Changes to a helical minibinder against a fungal TUDOR domain protein

A loop phenylalanine was the most distinctive residue of this site, offering an aromatic ring on a surface otherwise rich in amides and acids. The target was the hypervirulence associated protein TUDOR domain-containing protein from Dothideomycetes, possibly just one domain of it. Every structure here was modelled, and every binding outcome was a prediction from those models, not a measurement.

Target sequence: MPRIMAPPPSGEFQIRVAKPFSGNPTHTIEVIGEPNRPAVVRVTNHKGDSTDEKTGDVPKDDVNELTQLVNTVRGFPSHPSKDVYGLDTKLELNTFEIQWASDDDDNATDEVGGETKDDFKRVVDSIEALARQFAKNDSAI

Starting binder, 63 residues: SFDFERFLRENAWHIRQLRRMPEVIREMIEQGASPEEIEEQMEMFRRFVTKFVKRQLKKLRQQ

Folding the sequences together gives this model.
Amino acid sequence: MPRIMAPPPSGEFQIRVAKPFSGNPTHTIEVIGEPNRPAVVRVTNHKGDSTDEKTGDVPKDDVNELTQLVNTVRGFPSHPSKDVYGLDTKLELNTFEIQWASDDDDNATDEVGGETKDDFKRVVDSIEALARQFAKNDSAI
Amino acid sequence: SFDFERFLRENAWHIRQLRRMPEVIREMIEQGASPEEIEEQMEMFRRFVTKFVKRQLKKLRQQ
């Protein structure tokens, strides 16, 4: 079929993990990049008045694997105030076309199936692993 | 009081996308995009902005 729509304005994505689910986060991971290119990972930890920040580069192949995995969450349920996935964790996927977060108000449900919980955990665990592996540089900012 | 520096830092990705939107429309016009193509792009922009605003309002209600 002929395409009527213009391509998206960019392929840039933002993936964010934050703990705890409610309130001000004390641990966040952010991955920002484009498909088929290296991405930047940033880990921020808040303890009292102090803030620790590490950054690193995520190789292209790891970025591609991550984006394929994270893309599965775009149809997952969300709940604005209940941690329905049970990990005390918010997950957020943003592209120009898709803005999904586990704490969104829309598509809310009180229960999530076991397979969907397992997939959510796999995504979060993968992001945590990338952060541990690649976010090694102290940030100037 | 409102921490504008924190707001900019926390929303930097979204703000970059918002800044790109007029440039996308300009490029489409320069390349001869049809009115229908432009309308569809504007609808995508509306959804993006709507979701961003909704999330910001939720944060304000939660303090």
């Amino acid at each position: 079929m002929p395409r009527i729509m213009a391509p998206p304005p960019s392929g840039e994505f933002q993936i964010r993990v934050a703990k705890p689910f409610s309130g001000n986060p004390t641990h966040t991971i952010e991955v920002i990049g484009e498909p088929n290119r290296p991405a930047v990972v940033r880990v921020t930890n808040h303890k009292g008045d102090s803030t620790d920040e590490k950054t690193g580069d995520v190789p292209k192949d790891d970025v591609n694997e991550l984006t394929q995995l994270v893309n599965t969450v775009r149809g997952f349920p969300s709940h604005p105030s209940k941690d329905v996935y049970g990990l005390d964790t918010k997950l957020e996927l943003n592209t120009f076309e898709i803005q999904w977060a586990s704490d969104d108000d829309d598509n809310a449900t009180d229960e999530v199936g076991g397979e969907t919980k397992d997939d959510f955990k796999r995504v979060v665990d993968s992001i945590e692993a990338l952060a541990r592996q690649f976010a090694k540089n102290d940030s100037a900012i | 009081s409102f921490d504008f520096e924190r707001f900019l830092r926390e929303n930097a990705w979204h703000i970059r996308q918002l800044r790109r939107m007029p440039e996308v429309i300009r490029e489409m016009i320069e390349q001869g995009a049809s009115p229908e193509e432009i309308e569809e792009q504007m609808e995508m922009f509306r959804r993006f902005v709507t979701k961003f605003v909704k999330r910001q309002l939720k944060k304000l209600r939660q303090q």

In the starting model, binder M21, M44, F45 and F48 gathered around that phenylalanine, target F96. On the binder's first helix, W13 lay against target E12, F13, Q14, N94 and T95. On the second, K51, R55 and K58 reached an acidic target loop running from D103 to D106. Each design was made from, and compared with, the best one so far, called the reference.

The predicted affinity conferred by K51R+Q62N trailed that of the reference. Binder K51 had formed salt bridges with target D104 and D106 and a hydrogen bond to the backbone of target Q99. Arginine still rested against Q99 but made none of those bonds, and binder K58 also lost its salt bridge to target D103. Q62N removed only a glancing contact with target P80. The lost ion pairs were the likelier cause, suggesting that the broad guanidinium group could not stand in for lysine's compact amine. Neither change was kept.

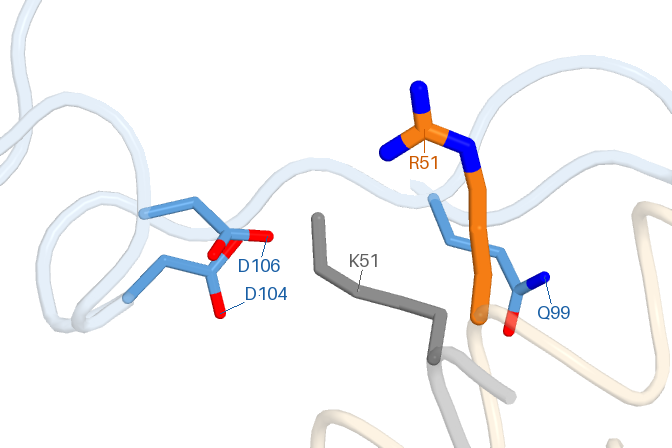
Binder change K51R, with the old side chain in gray, the new one in orange, and target Q99, D104 and D106 in blue. Only one of the repeated predictions is pictured each time, with dashes for its possible hydrogen bonds; the text counts only contacts that most of the models share.

For W13H+E37Q, the prediction amounted to a setback. The smaller histidine kept most of the tryptophan's neighbours and hydrogen bonded to target E12, but no longer reached target T95. Binder Q17 lost its own bond to E12, and binder R55 let go of target Q99. On the second helix, Q37 bonded to the backbone of target I4, which the glutamate had simply leaned on. The new polar contacts may have been poor payment for a large ring, and the reference stood.

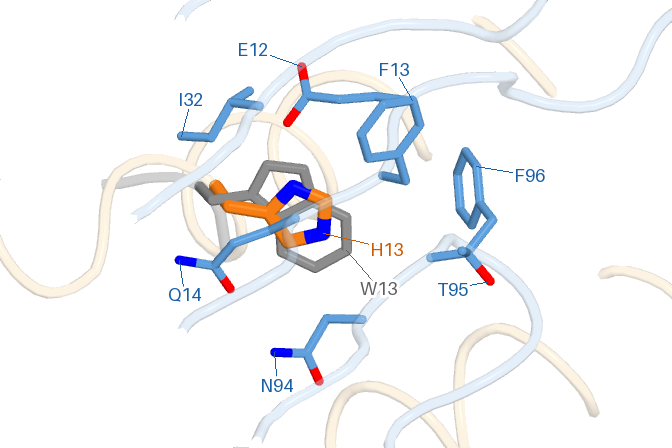
Binder change W13H among target E12, F13, Q14, N94 and T95.

The modelled outcome of M44Y+Q62H for engagement of the target was a loss. Tyrosine on the second helix touched target F96 and E97 just as methionine had, while H62 gave up a marginal contact with target P80. The contacts did not explain the result, and the pair was dropped.

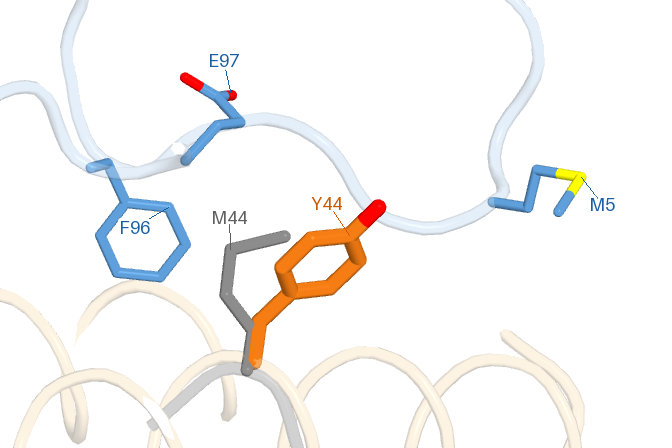
Binder change M44Y beside target M5, F96 and E97.

Once D3S+F45L was in the sequence, predicted affinity was higher. Binder position 3, in a loop, had no lasting contact with the target in either form. Leucine at 45 lay against target F96, as phenylalanine had. No contact was gained; binder Q17 actually drew away from F96, and binder R55 lost its bond to the backbone of target Q99. Leucine may have fitted more easily beside the target's ring, but the serine could also have contributed. This design became the reference.

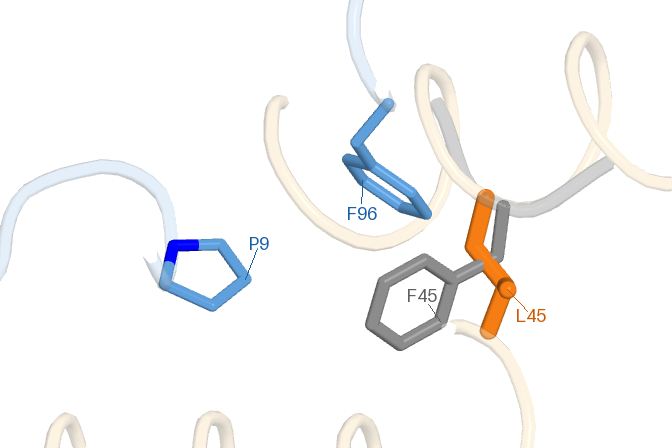
Binder change F45L with target P9 and F96.

The computed effect of R16N+E37D on binding was neutral. In the reference, binder R16 had paired with target E12 and binder E37 with target R3, and neither shorter replacement held on to the target. Both salt bridges seemed dispensable, as is common for ion pairs that compete with water. The reference was retained.

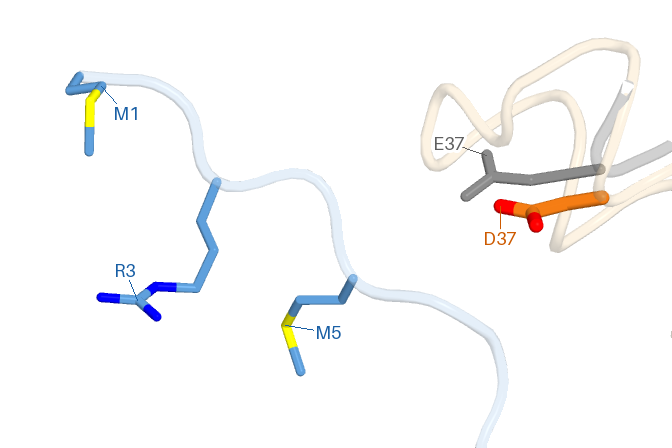
Binder change E37D near target M1, R3 and M5.

The affinity expected from M21G+L45F roughly equalled that of the reference. Glycine removed the first-helix methionine's contacts with target P9 and F96, while the restored phenylalanine stayed against F96. Binder V24 picked up target P7, and binder R20 lost its salt bridge to target E12. Removing one side chain may have made room for the other, though the result also cautioned against crediting leucine alone for the earlier gain. Neither change was carried forward.

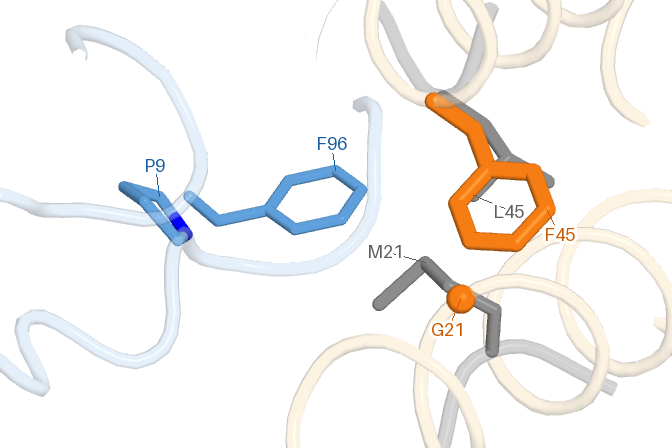
Binder changes M21G+L45F with target P9 and F96.

In short, M21F+K51D was a predicted setback. Phenylalanine at 21 preserved the contacts with target P9 and F96. Aspartate at 51 still touched target Q99, but lost the bond to its backbone and the salt bridges to target D104 and D106. New hydrogen bonds to Q99 from binder H14 and the backbone of binder F48 did not make up the difference. Placing an acid beside an acidic loop was the plausible cost, and the reference stayed.

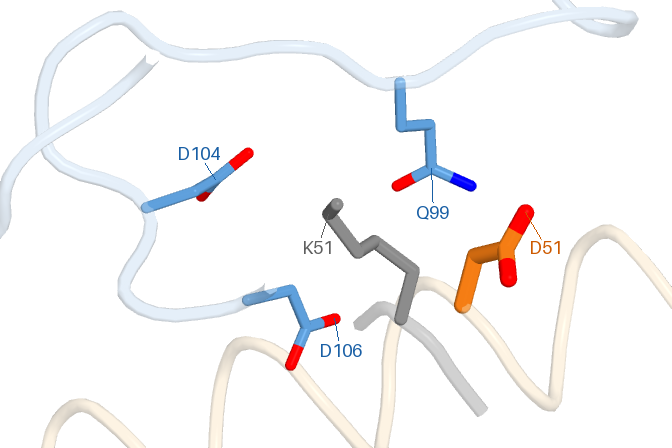
Binder change K51D facing target Q99, D104 and D106.

For I38V+E39R, the modelled outcome was essentially no change in engagement. Both positions lay on the binder's second helix and made no persistent contact with the target before or after, which probably explained why even a charge reversal passed unnoticed. They were not kept.

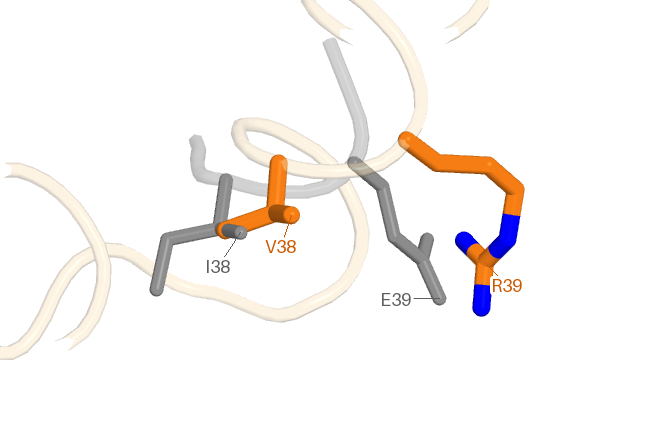
Binder changes I38V+E39R, with no target residue near enough to be drawn.

With R20A+K58I in place, expected affinity was about the same. Alanine gave up the arginine's hydrogen bond to target S10 and salt bridge to target E12. Isoleucine gave up the lysine's salt bridge and backbone bond to target D103, and settled against target D105 instead. Either those polar contacts were worth little or the new packing offset them. The reference was unchanged.

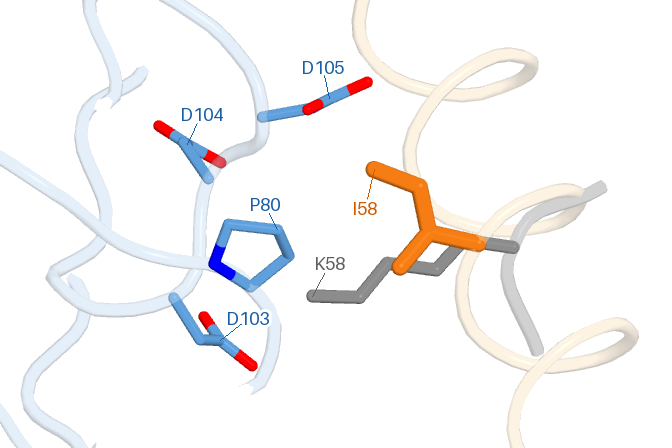
Binder change K58I near target P80, D103, D104 and D105.

The predicted effect of W13Y+L45W on binding was detrimental. Tyrosine hydrogen bonded to the backbones of target E12 and N94 but, like histidine before it, lost target T95. Tryptophan at 45 remained against target F96. Reduced ring coverage at 13, crowding at 45, or both could have been responsible, and both changes were discarded.

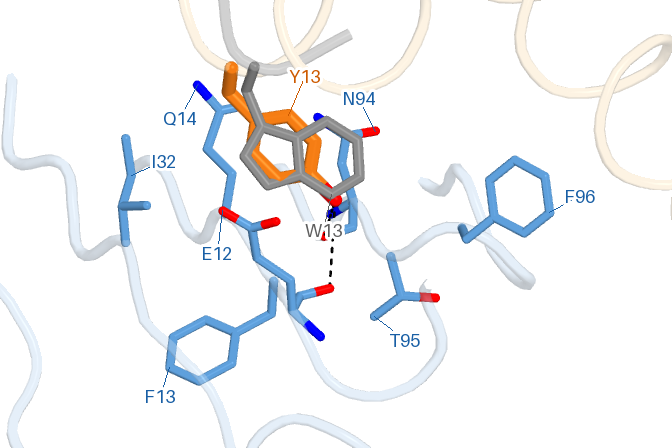
Binder change W13Y among target E12, F13, Q14, N94 and T95.

The computed affinity of R16N+R61N about matched that of the reference. Binder position 16 again lost its salt bridge to target E12 without evident cost, and position 61, near the end of the second helix, lost only a faint brush with target D105. This strengthened the inference that binder R16 was optional. The reference remained in place.

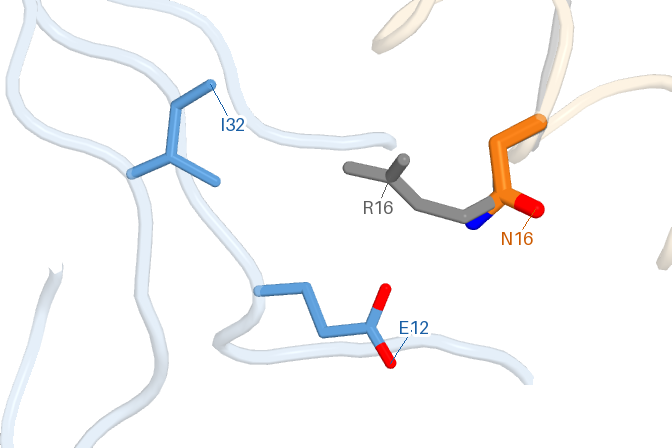
Binder change R16N near target E12 and I32.

The prediction for R20K+K58Q came out as an improvement. Lysine at 20 kept the salt bridge to target E12 but not the bond to target S10. Glutamine at 58 lost the salt bridge to target D103, kept the bond to its backbone, and added both a backbone bond and side-by-side contact with target D105. Nearby, binder R55 left target N94 and D104 to pair with D103, and binder Q62 bonded to the backbone of target P80. A neutral amide may have suited the loop's backbone while freeing D103 for R55, although the two changes were not tested apart. This design became the reference.

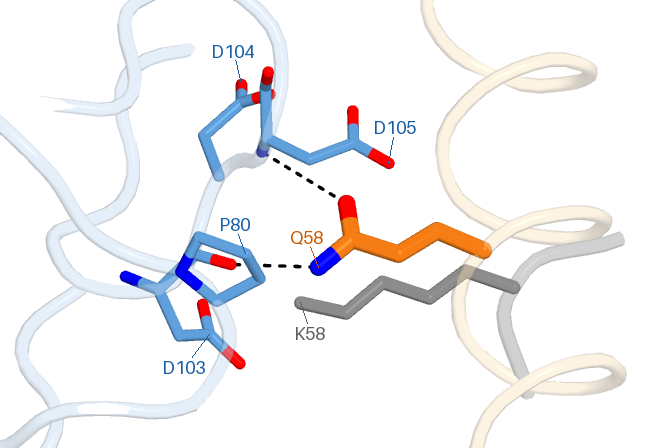
Binder change K58Q near target P80, D103, D104 and D105.

The outcome of P22M+Q58R was a large loss in modelled engagement. Arginine formed a salt bridge with target D103 and abandoned target D105. Binder R55 lost D103 and turned to target N94 and Q99, while binder R61 lost a salt bridge to D105. This looked like two arginines competing for one acid. Binder position 22 had no stable target contact either way, but replacing a proline can alter a helix's shape, so it may have shared the blame. The pair was rejected.

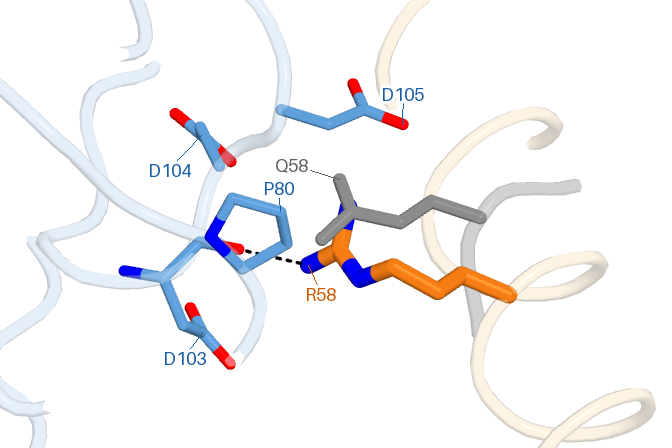
Binder change Q58R near target P80, D103, D104 and D105.

The effect of E10T+E37A on predicted binding was neutral. Binder position 10 hydrogen bonded to target R16 through its own backbone, which threonine could do as readily as glutamate. Alanine at 37 touched target M5, where the glutamate had no regular partner in this reference, and binder H14 and the F48 backbone gained bonds to target Q99. These additions brought no clear benefit, and the changes were left behind.

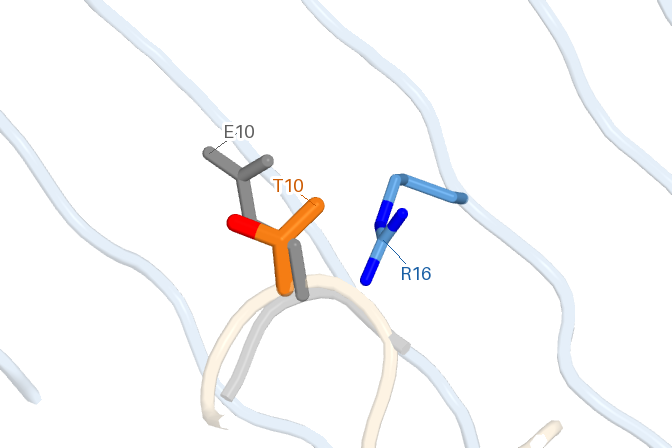
Binder change E10T beside target R16.

The affinity predicted for Q41M+L45F was level with that of the reference. Binder Q41 had only grazed target F96, whereas methionine lay against target P8. Phenylalanine at 45 kept its contact with F96 as binder M21 lost its own, and the same bonds from binder H14 and F48 to target Q99 appeared. The hydrophobic cluster seemed able to rearrange without net gain, so the reference held.

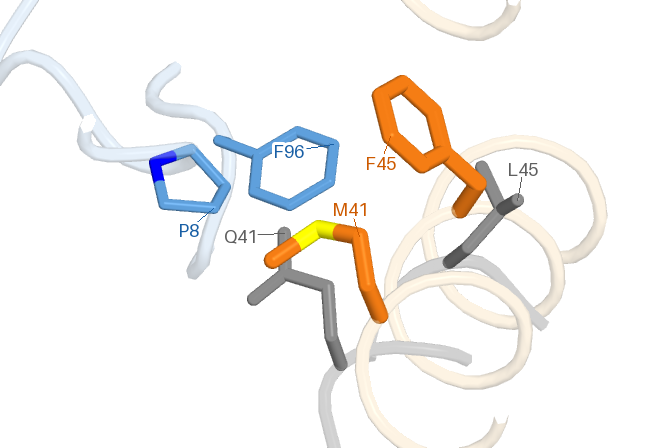
Binder changes Q41M+L45F with target P8 and F96.

In sum, F48T+R55K was a large computed setback. Binder F48 had spanned target F96 and Q99, and threonine offered only a hydrogen bond to Q99. Lysine at 55 paired with target E92 instead of D103. The disturbance reached the first helix, where M21 lost target F96, and W13 shifted toward target E12, losing target I32 and a bond to the backbone of target F13. Opening the cluster around F96 and loosening the hold on the acidic loop could each have mattered. Neither change was kept.

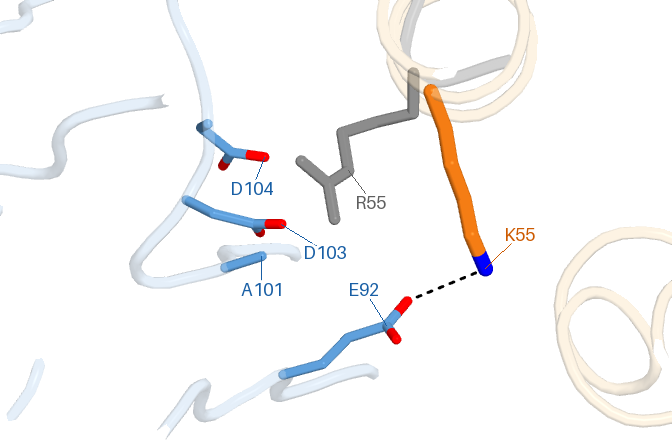
Binder change R55K near target E92, A101, D103 and D104.

The best design overall carried D3S+R20K+F45L+K58Q. It was predicted to bind far better than the start, and its interface was modelled with confidence.

Final sequence: SFSFERFLRENAWHIRQLRKMPEVIREMIEQGASPEEIEEQMEMLRRFVTKFVKRQLQKLRQQ

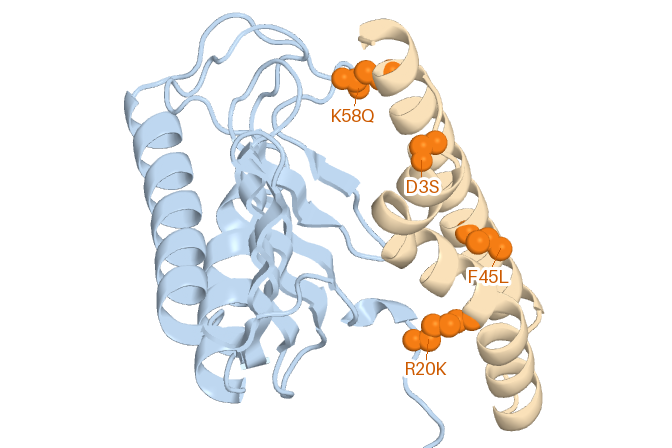
The whole final complex, with the target in pale blue, the binder in pale orange and the side chains that differ from the start as orange spheres.

Taken together, the predictions favored a hydrophobic cradle for target F96, built from binder M21, M44, L45 and F48, plus a broad tryptophan at binder position 13 covering target F13, Q14, I32, N94 and T95. Along the target's acidic loop, they favored binder lysine at 51 for D104 and D106, arginine at 55 for D103, and neutral glutamine at 58 for the backbone. Binder positions 10, 16, 20 and 37 tolerated substitution, and 45 accepted leucine or phenylalanine, the latter even alongside glycine at 21.

Because changes came in pairs, the warnings were inferences. The predictions disfavored binders with a smaller ring at 13, tyrosine at 44, tryptophan at 45, a small polar residue at 48, arginine or aspartate at 51, lysine at 55, or arginine at 58. Near the acidic loop, the shape and placement of a positive side chain appeared to count for more than simply adding positive charge.